Scientist: An arginine on a loop of the flavoprotein NrdI lies between the helices our nanobody contacts.

The target is NrdI: MQNWIYYDSKTGNVDRFVHKLEAKTGWTIRRINEDLAISEPGHLITFTTGKGEVPIVTDRFMQQNHAFIRTVSASGNKNWGQNYGRAADRVAALYKLPLLFKFELSGSMLDVQQYIDKIIEYHEYYEHQESNDYQKMDIA

The starting nanobody is: QVQLQESGGGLVQAGGSLRLSCVASGRTSSIWNRVWFRQAPGKERKFVAAIAGDIISYAESVKGRFTISRDNAKNTVHLQMNSLKPEDTAVYYCHSSLRFNFPGYWGKGTQVTVSS

Here is the predicted structure of the unmutated complex.
């Protein structure tokens, strides 16, 4: 299954994570910018500012593209306490999207594998739900 | 399989209004969103407006002039376009997708031409 991973990165942490992810999966990674309009559904990985805010580029990207984004994840720093990965919480709440995963800094290979497993679980869950909806439509 | 059919395009003078419709048919219970794009000749397809669940969004260039709405009973999404400008001239496409990573469905488009 082809997956699109859209990401925002400032200090290189998310960039390093998604390149490990790409190497392991062959999924398509795409660094976002304020003007990017997408047409392929995918997943967002962003980072959290020190104050727990959503990065400006992520915020503008989501305003335009939220209809194509299926899950939200973020890098953070556990030394920020309550602000650890808080950008993902804020984006997920604003757009009513699943918060999928949080990882520290650039993530370990275990974090990469856990992210992959959660993406697969997400697709299996919604693939099952859509199959049931198709059958209900056929009956009705 | 879902089919999308746009209608409501046409020729209108600047300052005028048009109402586009996008009717969905087939296995519509699996579609998650409806998105309007537009494409002027020789240009990239651009986002116009979206409704996904209860979240609505607009491109900055159309805010305050365009309104997207949904009639779930008819599986129809409308785009009310007011205060039209020549710059709004384009083919308008309706798009809808499933919740998982699937390319989704596109209509064939409807031409909107705004004369000055």
């Amino acid at each position: 299954m082809q997956n699109w991973i859209y990401y925002d990165s400032k200090t290189g942490n998310v960039d390093r994570f998604v390149h490990k992810l790409e190497a392991k999966t062959g999924w398509t990674i795409r660094r976002i910018n304020e003007d990017l309009a997408i047409s392929e559904p995918g997943h967002l990985i962003t980072f959290t500012t020190g104050k727990g805010e959503v990065p400006i580029v992520t915020d503008r990207f989501m305003q335009q593209n939220h209809a194509f984004i299926r899950t939200v994840s973020a890098s953070g720093n556990k030394n920020w306490g309550q602000n650890y990965g808080r950008a993902a919480d804020r984006v997920a709440a604003l757009y009513k999207l699943p918060l999928l995963f949080k990882f520290e800094l650039s993530g370990s290979m275990l974090d990469v594998q856990q992210y992959i497993d959660k993406i697969i679980e997400y697709h299996e869950y919604y693939e099952h739900q859509e199959s049931n909806d198709y059958q209900k439509m056929d009956i009705a | 399989q879902v089919q999308l059919q746009e209608s409501g395009g046409g020729l209108v003078q600047a300052g005028g209004s048009l109402r586009l419709s996008c009717v969905a048919s087939g296995r519509t219970s699996s579609i998650w969103n409806r998105v309007w794009f537009r494409q002027a000749p020789g240009k990239e397809r651009k986002f116009v407006a979206a409704i996904a669940g209860d979240i609505i969004s607009y491109a900055e260039s159309v805010k305050g002039r365009f309104t997207i709405s949904r009639d779930n009973a008819k599986n129809t999404v409308h785009l009310q376009m007011n205060s039209l400008k020549p710059e709004d001239t384009a083919v308008y496409y309706c798009h809808s997708s499933l919740r998982f990573n699937f390319p989704g469905y596109w209509g064939k488009g409807t031409q909107v031409t705004v004369s000055s």

Colleague: That is the target's R70. All structures and outcomes here are computed rather than measured, with each effect judged by comparing predicted interfaces. Each step alters the template, the best binder so far, and numbering is sequential along each chain, not an antibody scheme.

Scientist: Do I55S in CDR2 and P103Y in CDR3 weaken the interaction?

Colleague: Yes, they are predicted to. I55 rests against the target's H66 and Y95, while P103 has no steady contact. The variant cannot be placed confidently. Serine may offer too little nonpolar surface, but either substitution could be responsible.

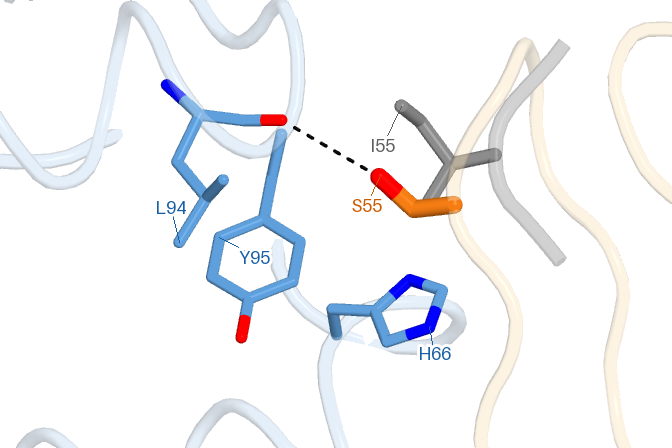
I55S near target H66, L94 and Y95, with the old side chain gray, the new one orange and target residues blue. Here and below, any dashes link polar atoms that lie close in one sampled model; the description keeps to bonds found in a majority of the models.

Scientist: Predict the consequence of V35W in CDR1 and A52I in CDR2 for target engagement.

Colleague: Probably weaker engagement. V35 meets the target's F68, and A52 grazes its H66 and A67. Larger side chains may crowd this patch, though no reliable pose emerges to show it.

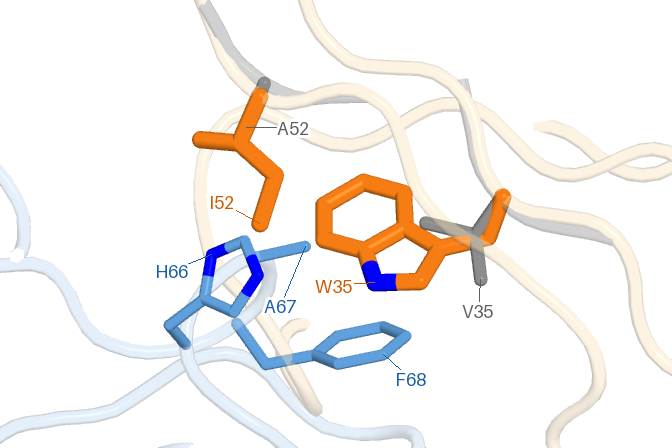
V35W and A52I, laid onto the earlier pose, beside target H66, A67 and F68.

Scientist: Is binding preserved, improved or reduced following W32R in CDR1?

Colleague: Reduced, in the prediction. The tryptophan lies against the target's R70 and L97. The variant's placement is uncertain, but arginine would trade a broad ring for a positive charge that R70 may repel.

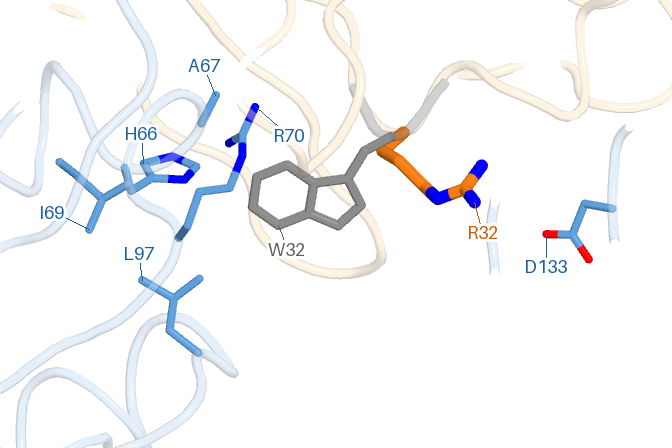
W32R with target I69, R70 and L97.

Scientist: Is binding better after S97Y in CDR3, or not?

Colleague: No, it is predicted to be worse. The small serine hydrogen-bonds to the target's R70. Tyrosine may not fit there, although the variant has no dependable pose to inspect.

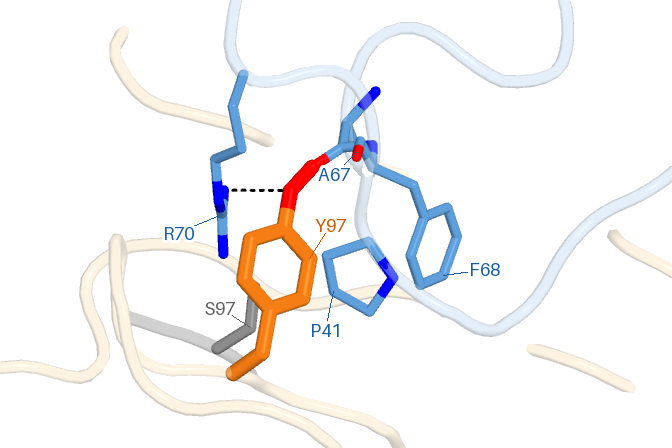
S97Y with target P41, F68 and R70.

Scientist: Is the variant with A52R and, in CDR3, F100Y a stronger or weaker binder than the template?

Colleague: Stronger, as modelled, so it becomes the template. R52 reaches beyond alanine to hydrogen-bond with the backbone of target Y95. Y100 keeps the ring against target Y126 and E127, leaves H123, and adds packing and a hydrogen bond with E130. The binder's N101 loses its bond to target H43. Either substitution could supply the gain.

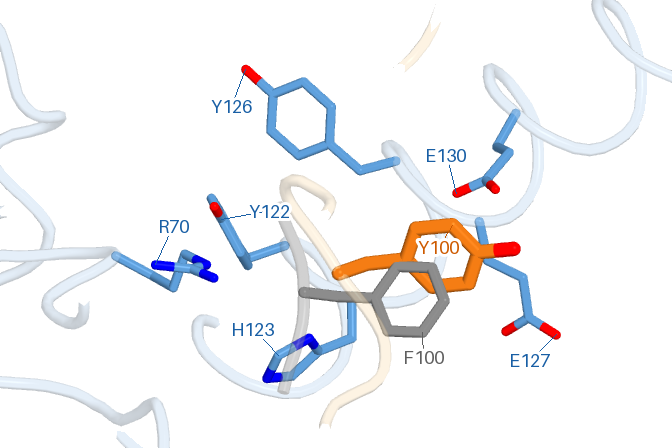
F100Y with target H123, Y126, E127 and E130.

Scientist: Do R52K and, in CDR3, N101H weaken the interaction?

Colleague: Yes, the predicted loss is large. R52 bonds to the target's Y95 backbone, while N101 now only brushes its H123. Without a trustworthy pose for the variant, the contacts cannot explain the drop.

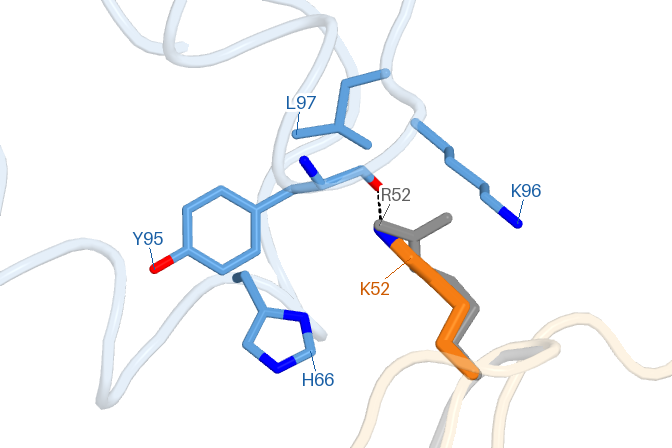
R52K with target H66, Y95, K96 and L97.

Scientist: What does S57A in CDR2 mean for target engagement?

Colleague: Probably weaker engagement. Serine hydrogen-bonds to the target's H66 and Q63 backbone. Alanine still touches H66 but makes neither bond, which suggests that the hydroxyl matters.

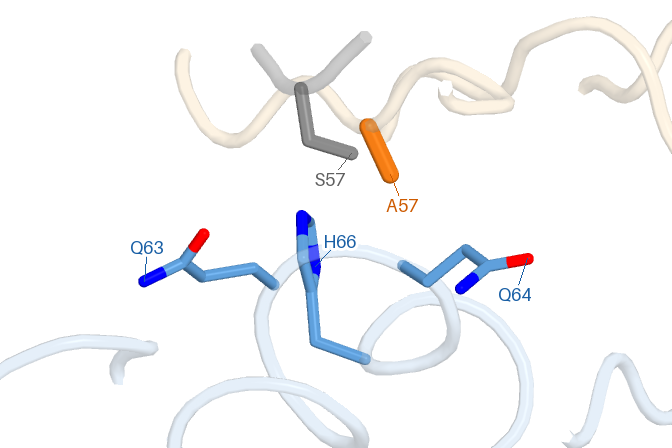
S57A with target Q63, Q64 and H66.

Scientist: Is binding preserved, improved or reduced following R52M with N101Y?

Colleague: Predicted binding is greatly reduced. Methionine cannot donate arginine's hydrogen bond to target Y95, and tyrosine adds bulk where N101 skims target H123. The variant finds no convincing placement, so the cause stays open.

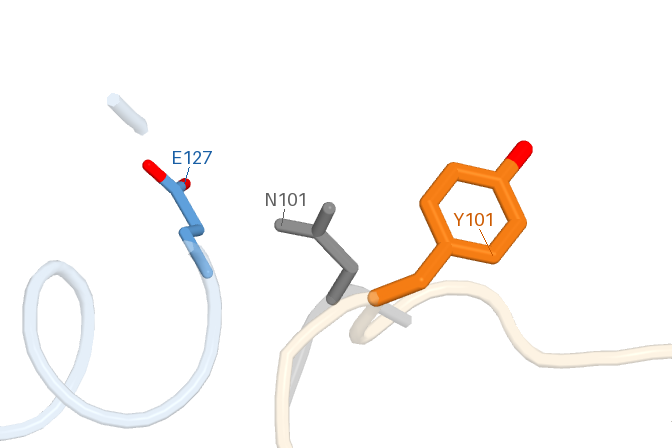
N101Y with target E127.

Scientist: Is binding better after I55L, or not?

Colleague: Far better, by prediction, and this becomes the template. Isoleucine touches the target's H66, Y95 and K96, while leucine keeps to Y95 and K96. The pose shifts: binder R27 gains a salt bridge to target D138, V35 meets target A67, and F47 replaces S57 in packing against target H66. Leucine branches farther from the backbone, which may let the whole nanobody settle differently.

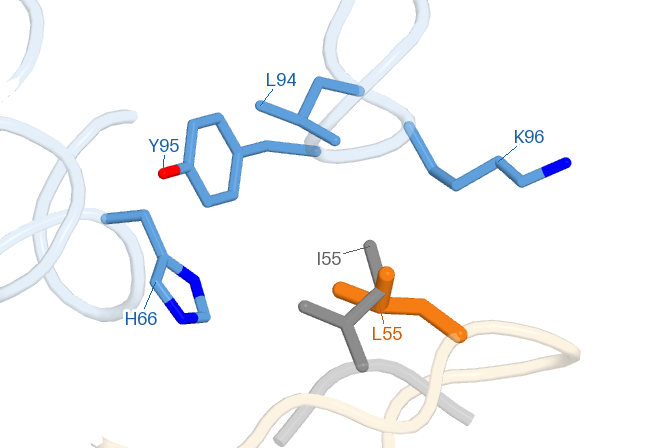
I55L with target H66, L94, Y95 and K96.

Scientist: Is the variant with S97T and neighboring L98G stronger or weaker than the template?

Colleague: Much weaker, as computed. S97 now only grazes the target's R70, whereas T97 hydrogen-bonds to it, and G98 retains leucine's backbone bond to R70. Binder S57 regains packing against target H66, but W106 leaves target F68. That loss or glycine's flexibility may outweigh the added bond.

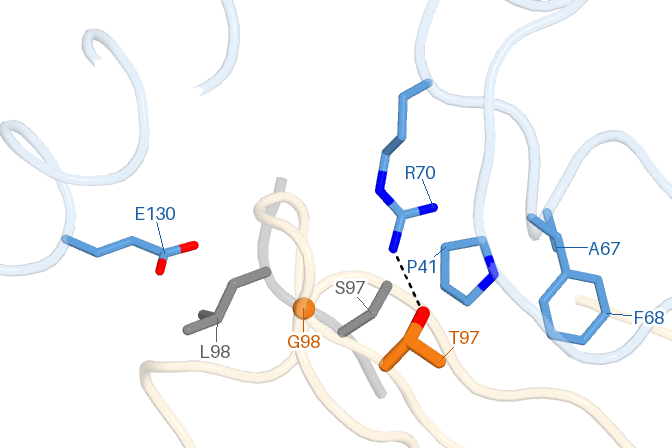
S97T and L98G with target P41, F68 and R70.

Scientist: Does S97T alone weaken the interaction?

Colleague: Yes, sharply, in the prediction. Instead of brushing the target's R70, the residue presses against its P41 and F68, and the pose moves. Binder V35 switches from target A67 to F68, and F37 meets target S39, while R27's salt bridge and F47's contact with target H66 disappear. An extra methyl group seems enough to unsettle the arrangement, even with L98 intact.

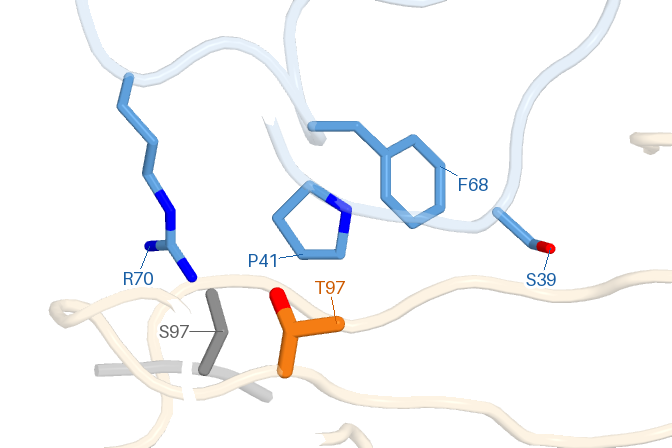
S97T with target S39, P41, F68 and R70.

Scientist: Predict the consequence of I56T in CDR2 together with N101T.

Colleague: Probably weaker engagement. Position 56 has no steady contact before or after. N101 has none in this template, while T101 hydrogen-bonds to target E130 through backbone and side chain. Again, binder S57 gains packing against target H66 and W106 loses target F68, so the new bonds may come at the expense of aromatic packing.

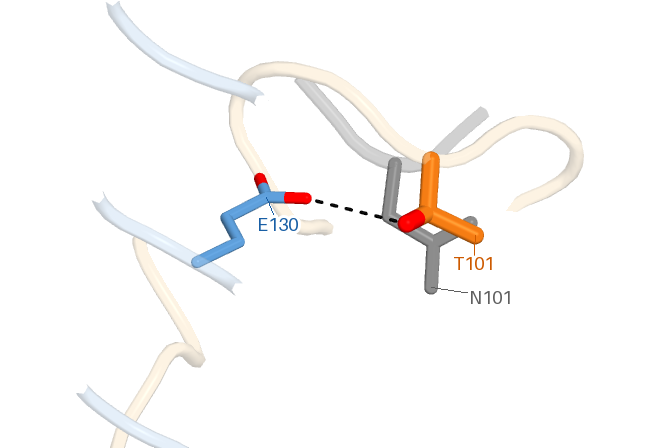
N101T with target E130.

Scientist: Is binding preserved, improved or reduced following R52Q with Y100N?

Colleague: About preserved, as modelled, so the template stays. Q52 gives up the bond to the target's Y95 backbone for light contacts nearby. N100 exchanges ring packing for a hydrogen bond to target E130 and a backbone bond to R70. Binder N101 gains bonds to target N3 and H123, D54 settles against target K96, and N33 loses its bond to target A67. Gains and losses may cancel.

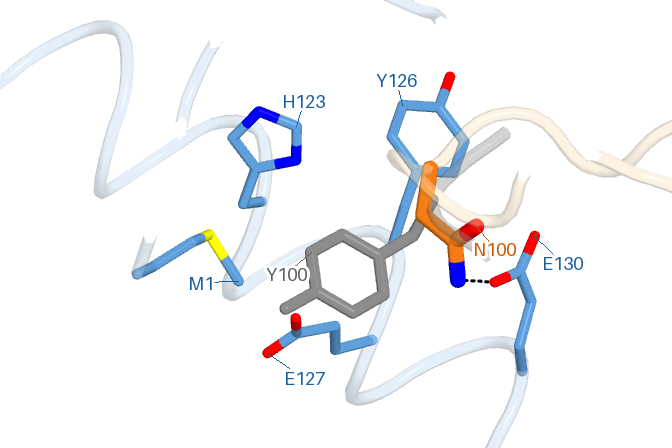
Y100N with target H123, Y126, E127 and E130.

Scientist: Is binding better after D54E and L55T in CDR2, or not?

Colleague: No, it is expected to be far worse. D54 forms a salt bridge with the target's K96, and L55 covers its Y95 and K96. The new pose is unresolved. Glutamate keeps the charge but lengthens the reach, while threonine is smaller and more polar than leucine, and either could spoil the fit.

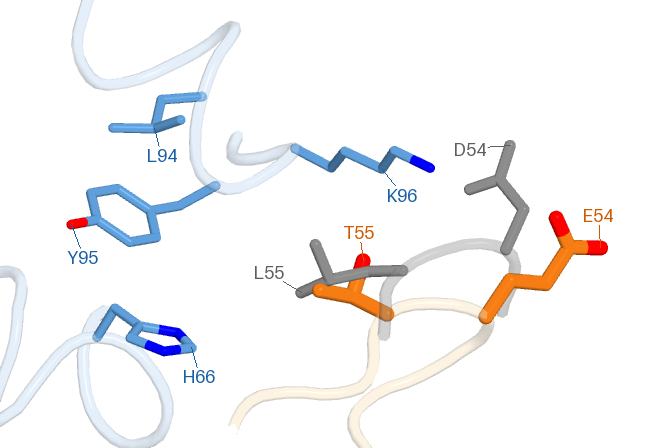
D54E and L55T with target H66, Y95 and K96.

Scientist: Is the variant with W32Y and, in CDR3, F102P stronger or weaker than the template?

Colleague: Much weaker, by prediction. Y32 stays against the target's R70 and bonds to its I69 backbone, but loses L97. F102 lightly touches target P41 and R70, whereas proline makes no steady contact. The pose shifts, with the same exchanges as for S97T alone, including the loss of R27's salt bridge, and R52 now meets target L97. Neither substitution can be singled out.

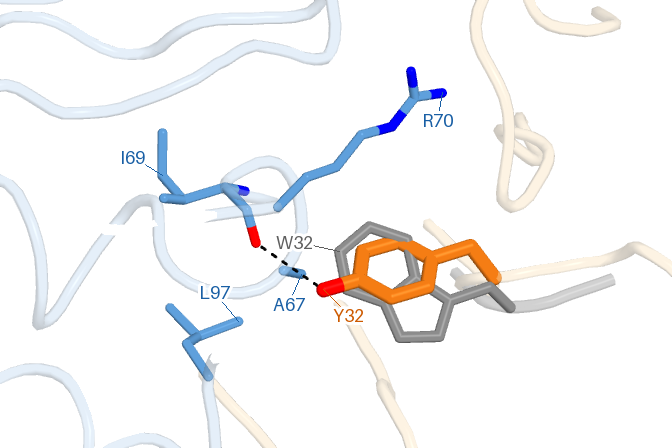
W32Y, with the old binder laid onto the new pose, near target I69, R70 and L97.

Scientist: Which design is best overall?

Colleague: The one carrying A52R, I55L and F100Y. Its predicted binding is far better than the start's, with moderate confidence in the interface.

Its sequence is: QVQLQESGGGLVQAGGSLRLSCVASGRTSSIWNRVWFRQAPGKERKFVAAIRGDLISYAESVKGRFTISRDNAKNTVHLQMNSLKPEDTAVYYCHSSLRYNFPGYWGKGTQVTVSS

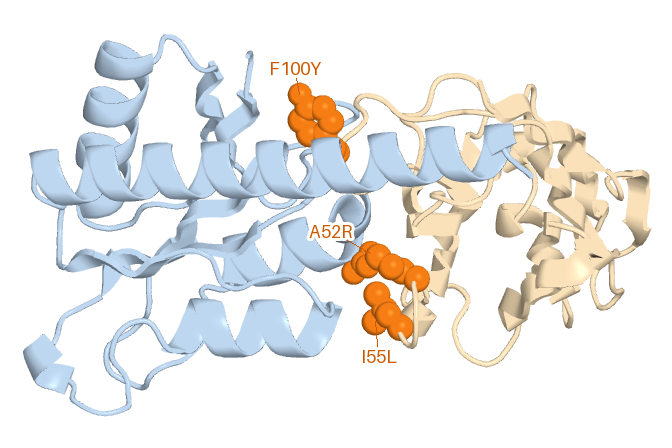
The final complex, with the target pale blue, the binder pale orange and the side chains from A52R, I55L and F100Y as orange spheres.

Scientist: What does this target want from a binder?

Colleague: In CDR2, the predictions favor leucine at 55 against target Y95 and K96, and a hydroxyl at 57 for target H66. Around target R70, they favor tryptophan at 32 and a small serine at 97. The best design also has backbone bonds from L98 and R99 to that arginine, aromatic F37, H95 and W106 around target F68, and salt bridges from R27 and D54 to target D138 and K96.

Hydrogen-bonding side chains seem to suit 52 and 100, where glutamine with asparagine does about as well as arginine with tyrosine. The predictions disfavor arginine at 32, alanine at 57, and threonine or tyrosine at 97. Small polar residues at 55, bulk at 35 and replacements at 101 also fare poorly, though those appear only in paired substitutions.